Q: The target is an anti-sigma factor antagonist from a Solirubrobacterales bacterium.

Target sequence: MQSNFAVETHITGGVVRLALSGELDLVSTPALERAMDELTPEVELIIIDLRAVEFMDSTGLHGVLRAQQRAHDSSQRFALIRGGDQVQRLFELTGVAEGLTIVDSPGELVEAHGTSWRQAETET

Starting antibody Fv, with heavy (HC) and light (LC) chains each numbered sequentially: VH: QVQLVQSGAEVKKPGSSVKVSCKASGYNSTQGQIHWVRQAPGQGLEWMGWIVFLLGYPQYNEKFKGRVTITADKSTSTAYMELSSLRSEDTAVYYCARRDKGISYWGQGTTVTVSS VL: DIQMTQSPSSLSASVGDRVTITCKASQNILSRLAWYQQKPGKAPKSLISSASNLNSGVPSRFSGSGSGTDFTLTISSLQPEDFATYFCQQRFESPPTFGQGTKVEIK

Predicted complex (target, then binder):
């Protein structure tokens, strides 16, 4: 049996990027939840990187919204790097794009969060 | 284009609750999301929270968490905002709004007056 | 939360004047800023999204500019129907906060 979903965790200072790949659905959403469970309270910004996600359904989207709520409940900032056309079409059809922080590239998050994030990123 | 029609004005006592409705009509009225925003007399705008119709999961401004409940009924294309434990400072016009491609379409507003 | 500060709080102008309203964010919000117009007793009306994208049906005398923390709404030639209060809103991070408003009054 072939695994179609993975979460790669990249930590740079107070910033964590969860790089998702494969298909985010009912079967794979628990892996995202476990990755969120492993984050420490010291994390200041959580980034969900959707660039390598090949497919997402409504269950996967609920998982993303739950991750955002968990971050807010812990006073942590939350952003997404936009996925491919299928993912973004789902976001637009459901209207969730109007309430998520979605950026086009890691560079936009570096711009928004400034110099200290860039320095922390290079140290790991 | 979606039209948003809100329930009528309310006068409430301190400590009670108010539930404002926002009915969406027109093409694709059950798609997308509804935001709730209030405006106290002579004051600016304050975002309270939002809900996505298809997912039914609201998210809230932390300032109102514990007092606000946002719900949606897809069968009637109607969103609701309920604010509990009302205080005189909650006197405001309450708006619902939908965003579509960056443009916000607003309901007419519901005046809620909280007085003893 | 990201604070949005508008300047001026109010201004008086004549029909035909060029009017400039500024909005400053407490942190970099990229270009994720909207502008609204509100007349007394009415709901706000969307003017501009993404800092500079003029919304459909809005007159071309309205324009927006800026990125990062400093944003400007300009009315190139003020018309009688433009006397209103104007709000900015950041849409970068929840909660999507508003500026306190700028009232444009007839001189």
């Amino acid at each position: 049996m072939q695994s179609n979903f993975a979460v790669e965790t990249h930590i740079t200072g107070g910033v964590v990027r969860l790089a998702l790949s494969g298909e985010l659905d009912l079967v794979s959403t628990p892996a995202l939840e476990r990755a969120m469970d492993e984050l420490t309270p010291e994390v200041e910004l959580i980034i969900i990187d959707l660039r390598a996600v090949e497919f997402m359904d409504s269950t996967g989207l609920h998982g993303v919204l739950r991750a955002q709520q968990r971050a807010h409940d812990s006073s942590q900032r939350f952003a997404l790097i936009r996925g491919g056309d299928q993912v973004q079409r789902l976001f637009e059809l459901t209207g969730v794009a109007e309430g998520l922080t979605i950026v086009d590239s890691p560079g936009e998050l570096v711009e928004a969060h400034g110099t200290s994030w860039r320095q922390a990123e290079t140290e790991t | 284009q979606v039209q948003l029609v809100q329930s009528g004005a309310e006068v409430k006592k301190p400590g009670s609750s108010v539930k404002v409705s926002c009915k969406a009509s027109g093409y694709n009225s059950t798609q997308g999301q509804i935001h709730w925003v209030r405006q106290a007399p002579g004051q600016g705008l304050e975002w309270m929270g939002w809900i996505v119709f298809l997912l039914g999961y609201p998210q809230y401004n932390e300032k109102f968490k514990g007092r606000v409940t946002i719900t949606a009924d897809k069968s009637t294309s109607t969103a609701y905002m309920e604010l509990s434990s009302l205080r005189s400072e909650d006197t405001a016009v309450y708006y619902c709004a939908r965003r579509d491609k960056g443009i916000s379409y607003w309901g007419q507003g519901t005046t809620v007056t909280v007085s003893s | 939360d990201i604070q949005m500060t508008q300047s001026p709080s109010s201004l008086s102008a004549s029909v035909g004047d060029r009017v400039t309203i500024t909005c400053k964010a407490s942190q970099n919000i990229l270009s994720r800023l909207a502008w609204y117009q509100q007349k007394p007793g009415k709901a706000p009306k969307s003017l501009i999204s993404s800092a500079s994208n003029l919304n459909s049906g809005v007159p071309s005398r309205f324009s927006g500019s800026g990125s990062g923390t400093d944003f400007t709404l300009t009315i190139s030639s003020l018309q009688p129907e433009d006397f209103a209060t104007y709000f900015c809103q950041q849409r970068f991070e929840s909660p999507p906060t508003f500026g306190q408003g700028t009232k444009v009054e007839i001189k």

A: All structures and binding changes here come from computational prediction, not laboratory measurement.

Q: What happens with HC Ser29Thr/Gln31Gly/Gln33Leu and LC Phe92Leu?

A: This mutant is predicted to bind better and becomes the baseline. In CDR-H1, Leu33 gives up glutamine's hydrogen bond to the backbone of target Gly95 and lies against target Val96 and Glu98, a plausible fit for a nonpolar side chain. HC positions 29 and 31 contribute little contact before or after. In CDR-L3, Leu92 keeps the backbone hydrogen bond to target Thr101 but leaves target Ala112. No mutation can be credited individually.

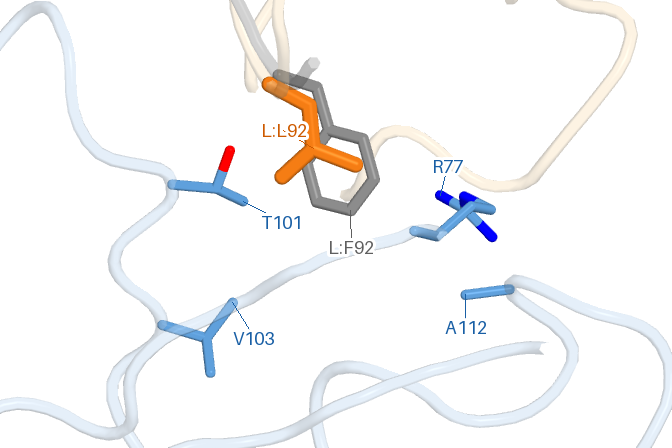
LC Phe92Leu near target Arg77, Thr101, Val103 and Ala112, with the old side chain gray, the new one orange and target residues blue. Dashes in these pictures mark polar contacts in a single prediction; the discussion ignores those that don't recur across predictions.

Q: And LC Glu93Trp on that baseline?

A: It outperforms in silico and is carried forward. This CDR-L3 glutamate forms a salt bridge with target Arg77. Tryptophan instead settles against Leu45, Arg77 and Ala79 on the target's strands, along with its Thr101 and Leu109. The mutation stands alone, so the gain belongs to it: covering this largely nonpolar patch is probably worth more than the charge pair.

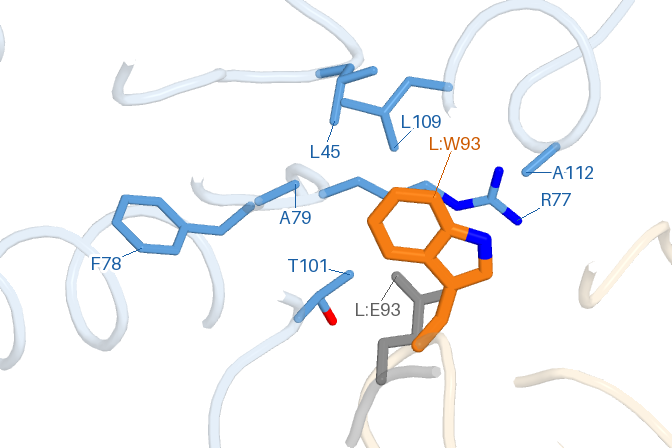
LC Glu93Trp among target Leu45, Arg77, Ala79, Thr101 and Leu109.

Q: What about HC Phe53Leu/Pro58Ala/Arg99Tyr?

A: The result is a predicted gain, making this the new baseline. In CDR-H2, position 53 has no lasting contact either way, and position 58 only grazes target Gln69. In CDR-H3, Tyr99 rests against target Glu98 as arginine did, while LC Arg91 gains a salt bridge to that glutamate. HC Tyr57 also gains packing against target Gln68. The new arrangement around Glu98 may help, but the mutations are not separated.

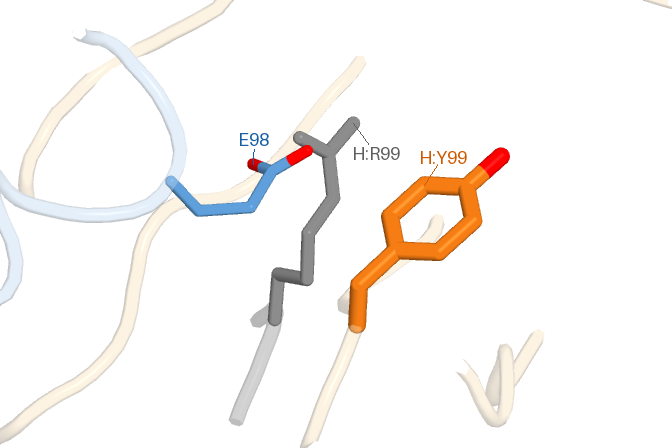
HC Arg99Tyr beside target Glu98.

Q: How does HC Val52Trp/Ala58Gln with LC Ser94His fare?

A: Predicted binding is about the same, so the baseline stays. In CDR-H2, Val52 touches target Gly95 and Val96, whereas tryptophan spans target Leu61, Leu65, Thr94 and Val96. LC His94 meets target His72, and HC Gln58 still only brushes Gln69. However, the binder shifts, parting HC Leu54 from target Thr94 and HC Tyr57 from target Gln68. The added bulk may simply exchange some contacts for others.

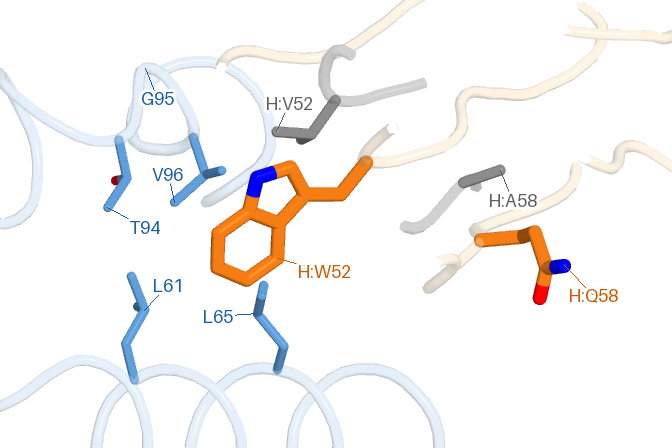
HC Val52Trp/Ala58Gln with target Leu61, Leu65, Thr94, Gly95 and Val96.

Q: What does HC Val52Ser/Tyr57Trp/Ile103Val do?

A: It ties with the baseline in silico and is not kept. Ser52 replaces valine's packing with a hydrogen bond to the backbone of target Thr94. In CDR-H2, Trp57 loses tyrosine's hydrogen bonds to target Gln68 and the Leu65 backbone, but lies along target His62, Leu65 and Arg66. HC position 103 stays clear of the target. Position 52 appears to tolerate very different sizes, at least alongside these other mutations.

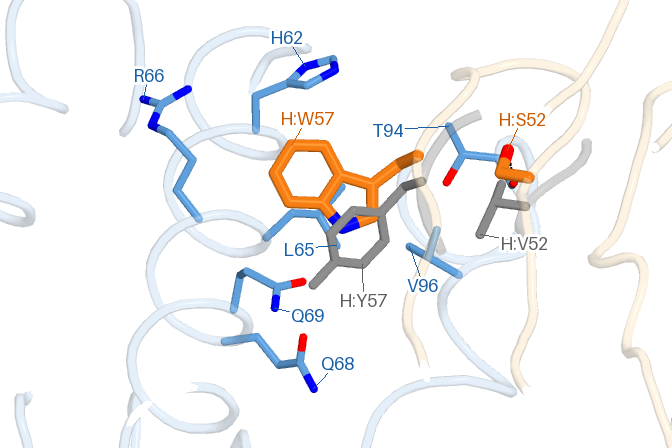
HC Tyr57Trp/Val52Ser with target His62, Leu65, Arg66, Gln68, Thr94 and Val96.

Q: And HC Ala58Leu alone?

A: No real change is predicted, and alanine stays. Both side chains merely skim target Gln69, so the extra nonpolar surface probably has nothing to cover.

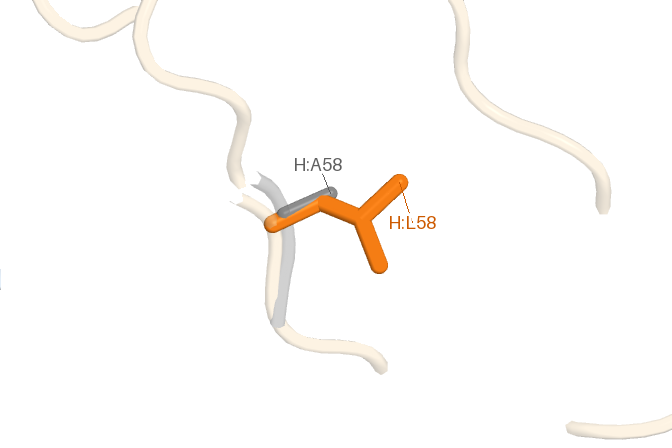
HC Ala58Leu, with no target residue near enough to be drawn.

Q: What comes of HC Gly32Tyr/Leu54Val/Tyr99Trp?

A: The mutant is expected to bind about as well as the baseline, which remains in place. In CDR-H1, Tyr32 loses glycine's faint contact with target Gly95. In CDR-H2, Val54 preserves the packing on target Thr94. Trp99 has little contact with target Glu98, which also loses its LC Arg91 salt bridge and gains a like-charged neighbor in HC Asp100. A new hydrogen bond from HC Tyr57 to target Gln69 may compensate, but the salt bridge does not look indispensable.

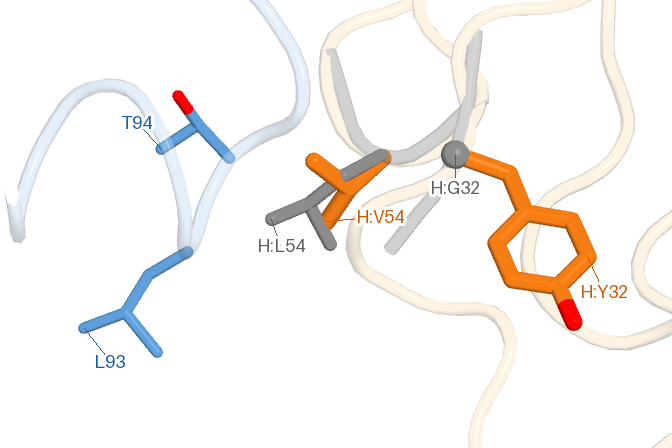
HC Leu54Val/Gly32Tyr with target Leu93 and Thr94.

Q: How about HC Leu54Ile with LC Leu30Asn/Arg91Gln?

A: This gives a large predicted loss and is dropped. HC Ile54 still sits against target Thr94. In CDR-L1, Leu30 lies on the target helix at Glu108 and Ala112, which the polar asparagine scarcely reaches. In CDR-L3, neutral Gln91 loses the salt bridge to target Glu98. Since the previous mutant sheds that bridge without a net cost, the lost Leu30 packing is a reasonable suspect, though it is not isolated.

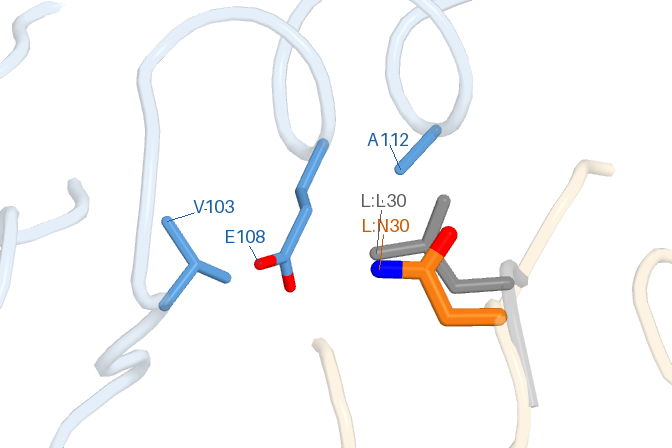
LC Leu30Asn near target Val103, Glu108 and Ala112.

Q: What is the effect of LC Ser31Lys?

A: It is essentially neutral in silico, so serine is retained. Neither residue at this CDR-L1 position makes sustained contact with the target, and the added charge finds no partner.

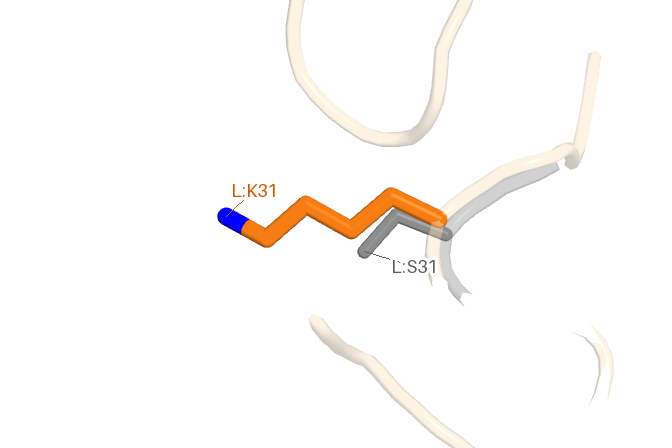
LC Ser31Lys, with no target residue within drawing range.

Q: And LC Ser94His by itself?

A: Predicted binding holds level, and the baseline is unchanged. Histidine turns a glancing CDR-L3 contact with target His72 into packing. Meanwhile, HC Gln59 replaces HC Tyr57 as the hydrogen-bond partner of target Gln68, LC Trp93 slips off target Ala79, and HC Glu62 approaches the like-charged target Asp73. These changes may cancel out.

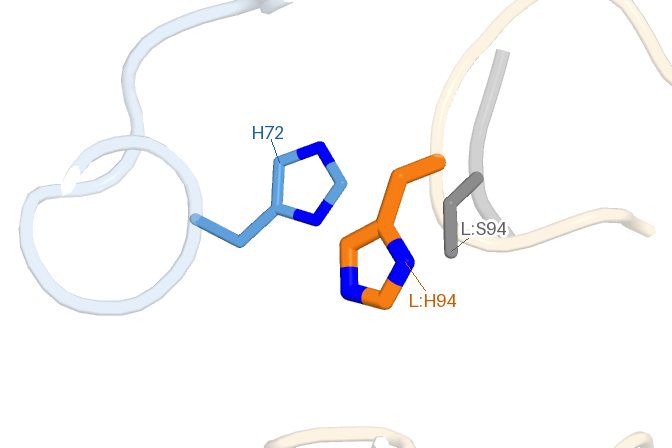
LC Ser94His beside target His72.

Q: What follows from HC Leu33Ile/Leu55Lys with LC Leu92Phe?

A: The mutant is expected to be a weaker binder and is set aside. HC Ile33 keeps contact with target Glu98 and adds Val96. In CDR-H2, Leu55 lightly touches a partly nonpolar area including target Leu61, Leu65 and Val96, while lysine loses touch altogether. LC Phe92 retains its backbone hydrogen bond and packs against target Thr101, Val103 and Ala112. The HC Leu54 packing and LC Arg91 salt bridge disappear. Placing a charge near nonpolar residues may hurt, but any of the mutations could contribute.

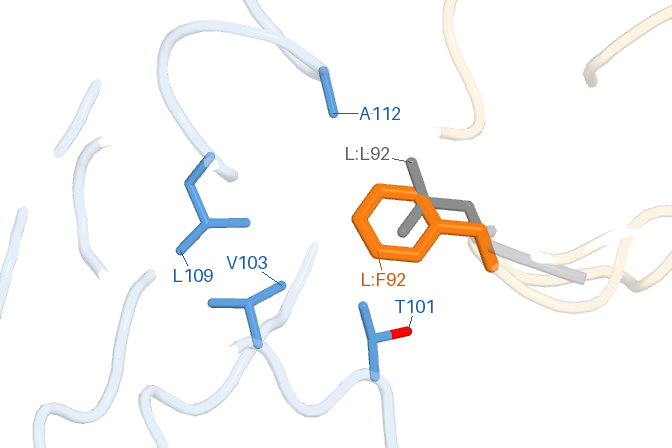
LC Leu92Phe with target Thr101, Val103, Leu109 and Ala112.

Q: What about HC His35Trp/Tyr57Phe with LC Leu30Arg?

A: It underperforms by a wide margin in silico, so the baseline stands. HC Trp35 reaches target Gly99, where histidine has no stable contact, but HC Leu33 leaves target Glu98. HC Phe57 packs along target Leu65 and Arg66 without tyrosine's hydrogen bonds, although the earlier Trp57 mutant loses those with no net penalty. LC Arg30 forms salt bridges with target Glu108 and Glu111 but leaves Ala112, and LC Arg32 loses its hydrogen bond to the backbone of target Ile102.

Both replacements of LC Leu30 thus lose packing on Ala112 and accompany large predicted losses. That suggests nonpolar contact matters more here than charge pairing, though other mutations are present each time.

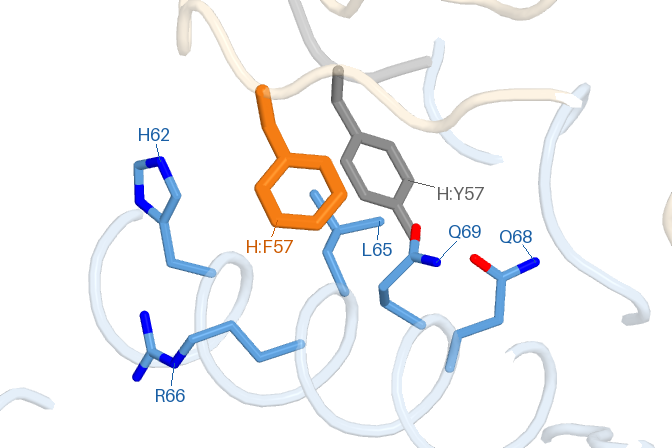
HC Tyr57Phe with target His62, Leu65, Arg66, Gln68 and Gln69.

Q: How does HC Leu54Gln compare?

A: Little difference is predicted, and leucine stays. Glutamine only brushes target Leu93 and Thr94, so leucine's closer packing on Thr94 seems to contribute little.

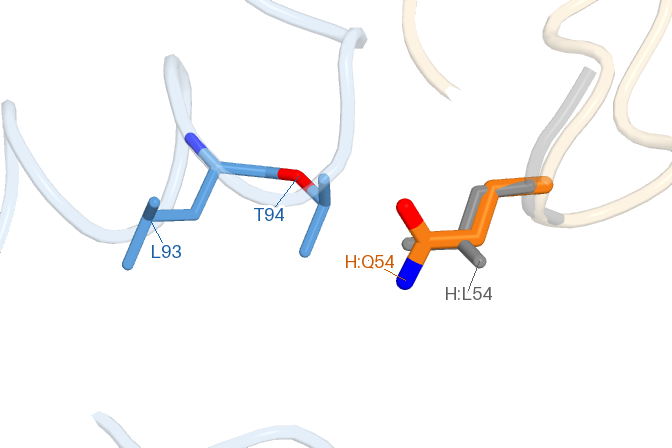
HC Leu54Gln near target Leu93 and Thr94.

Q: And HC Gly31Ser/Leu54Ile with LC Leu92Tyr?

A: It is predicted to bind worse and is not adopted. HC Ser31 loses glycine's light contacts with target Glu92, Leu93 and Gly95, while HC Ile54 stays against Thr94. LC Tyr92 keeps the backbone hydrogen bond and adds packing on target Thr101 and Ala112. HC Tyr57 loses its hydrogen bonds and moves toward target His62 and Arg66. Both mutants that put a ring back at LC 92 fall behind, as do both with HC Ile54, but the local contacts explain neither pattern.

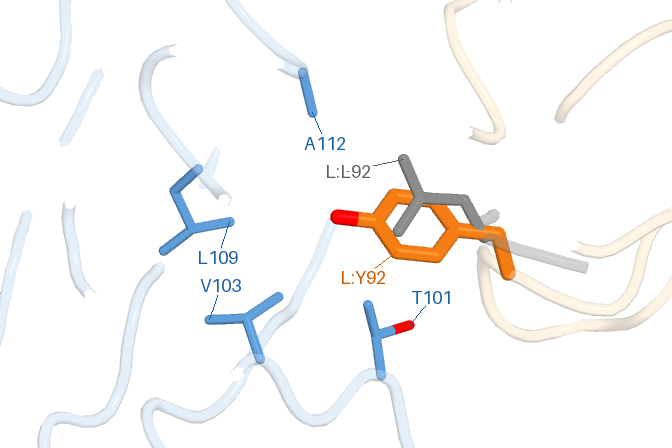
LC Leu92Tyr with target Thr101, Val103, Leu109 and Ala112.

Q: Which design comes out best overall?

A: The baseline carrying HC Ser29Thr/Gln31Gly/Gln33Leu/Phe53Leu/Pro58Ala/Arg99Tyr and LC Phe92Leu/Glu93Trp. It is predicted to bind far better than the starting design, and its interface is modelled with confidence.

Its sequence is: VH: QVQLVQSGAEVKKPGSSVKVSCKASGYNTTGGLIHWVRQAPGQGLEWMGWIVLLLGYAQYNEKFKGRVTITADKSTSTAYMELSSLRSEDTAVYYCARYDKGISYWGQGTTVTVSS VL: DIQMTQSPSSLSASVGDRVTITCKASQNILSRLAWYQQKPGKAPKSLISSASNLNSGVPSRFSGSGSGTDFTLTISSLQPEDFATYFCQQRLWSPPTFGQGTKVEIK

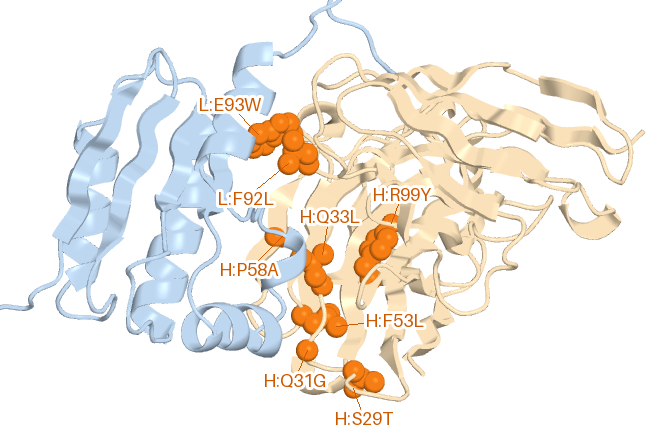
The whole final complex, with the target pale blue, the binder pale orange and side chains that differ from the start as orange spheres.

Q: What does this target want from a binder?

A: The predictions most clearly favor a large aromatic at LC 93, with tryptophan covering the patch around target Leu45, Arg77, Ala79 and Leu109. With less direct support, they favor leucine at LC 30 against target Glu108 and Ala112, and leucine at LC 92, whose backbone bonds to target Thr101. LC Arg32 adds a hydrogen bond to the target Ile102 backbone.

Around target Glu98, the favored arrangement is packing from HC Leu33 and Tyr99 with a positive charge from LC Arg91. Along the target helix bearing Leu65, HC 57 suits tyrosine and appears to accept tryptophan. HC 52 and 58 and LC 31 and 94 tolerate the changes tried without a predicted gain, as does HC 54 with valine or glutamine.

The predictions argue most against polar or charged residues at LC 30, and suggest caution with rings at LC 92, lysine at HC 55, isoleucine at HC 54 and the HC Trp35/Phe57 pair. All of these warnings come from combined mutations, so each remains an inference.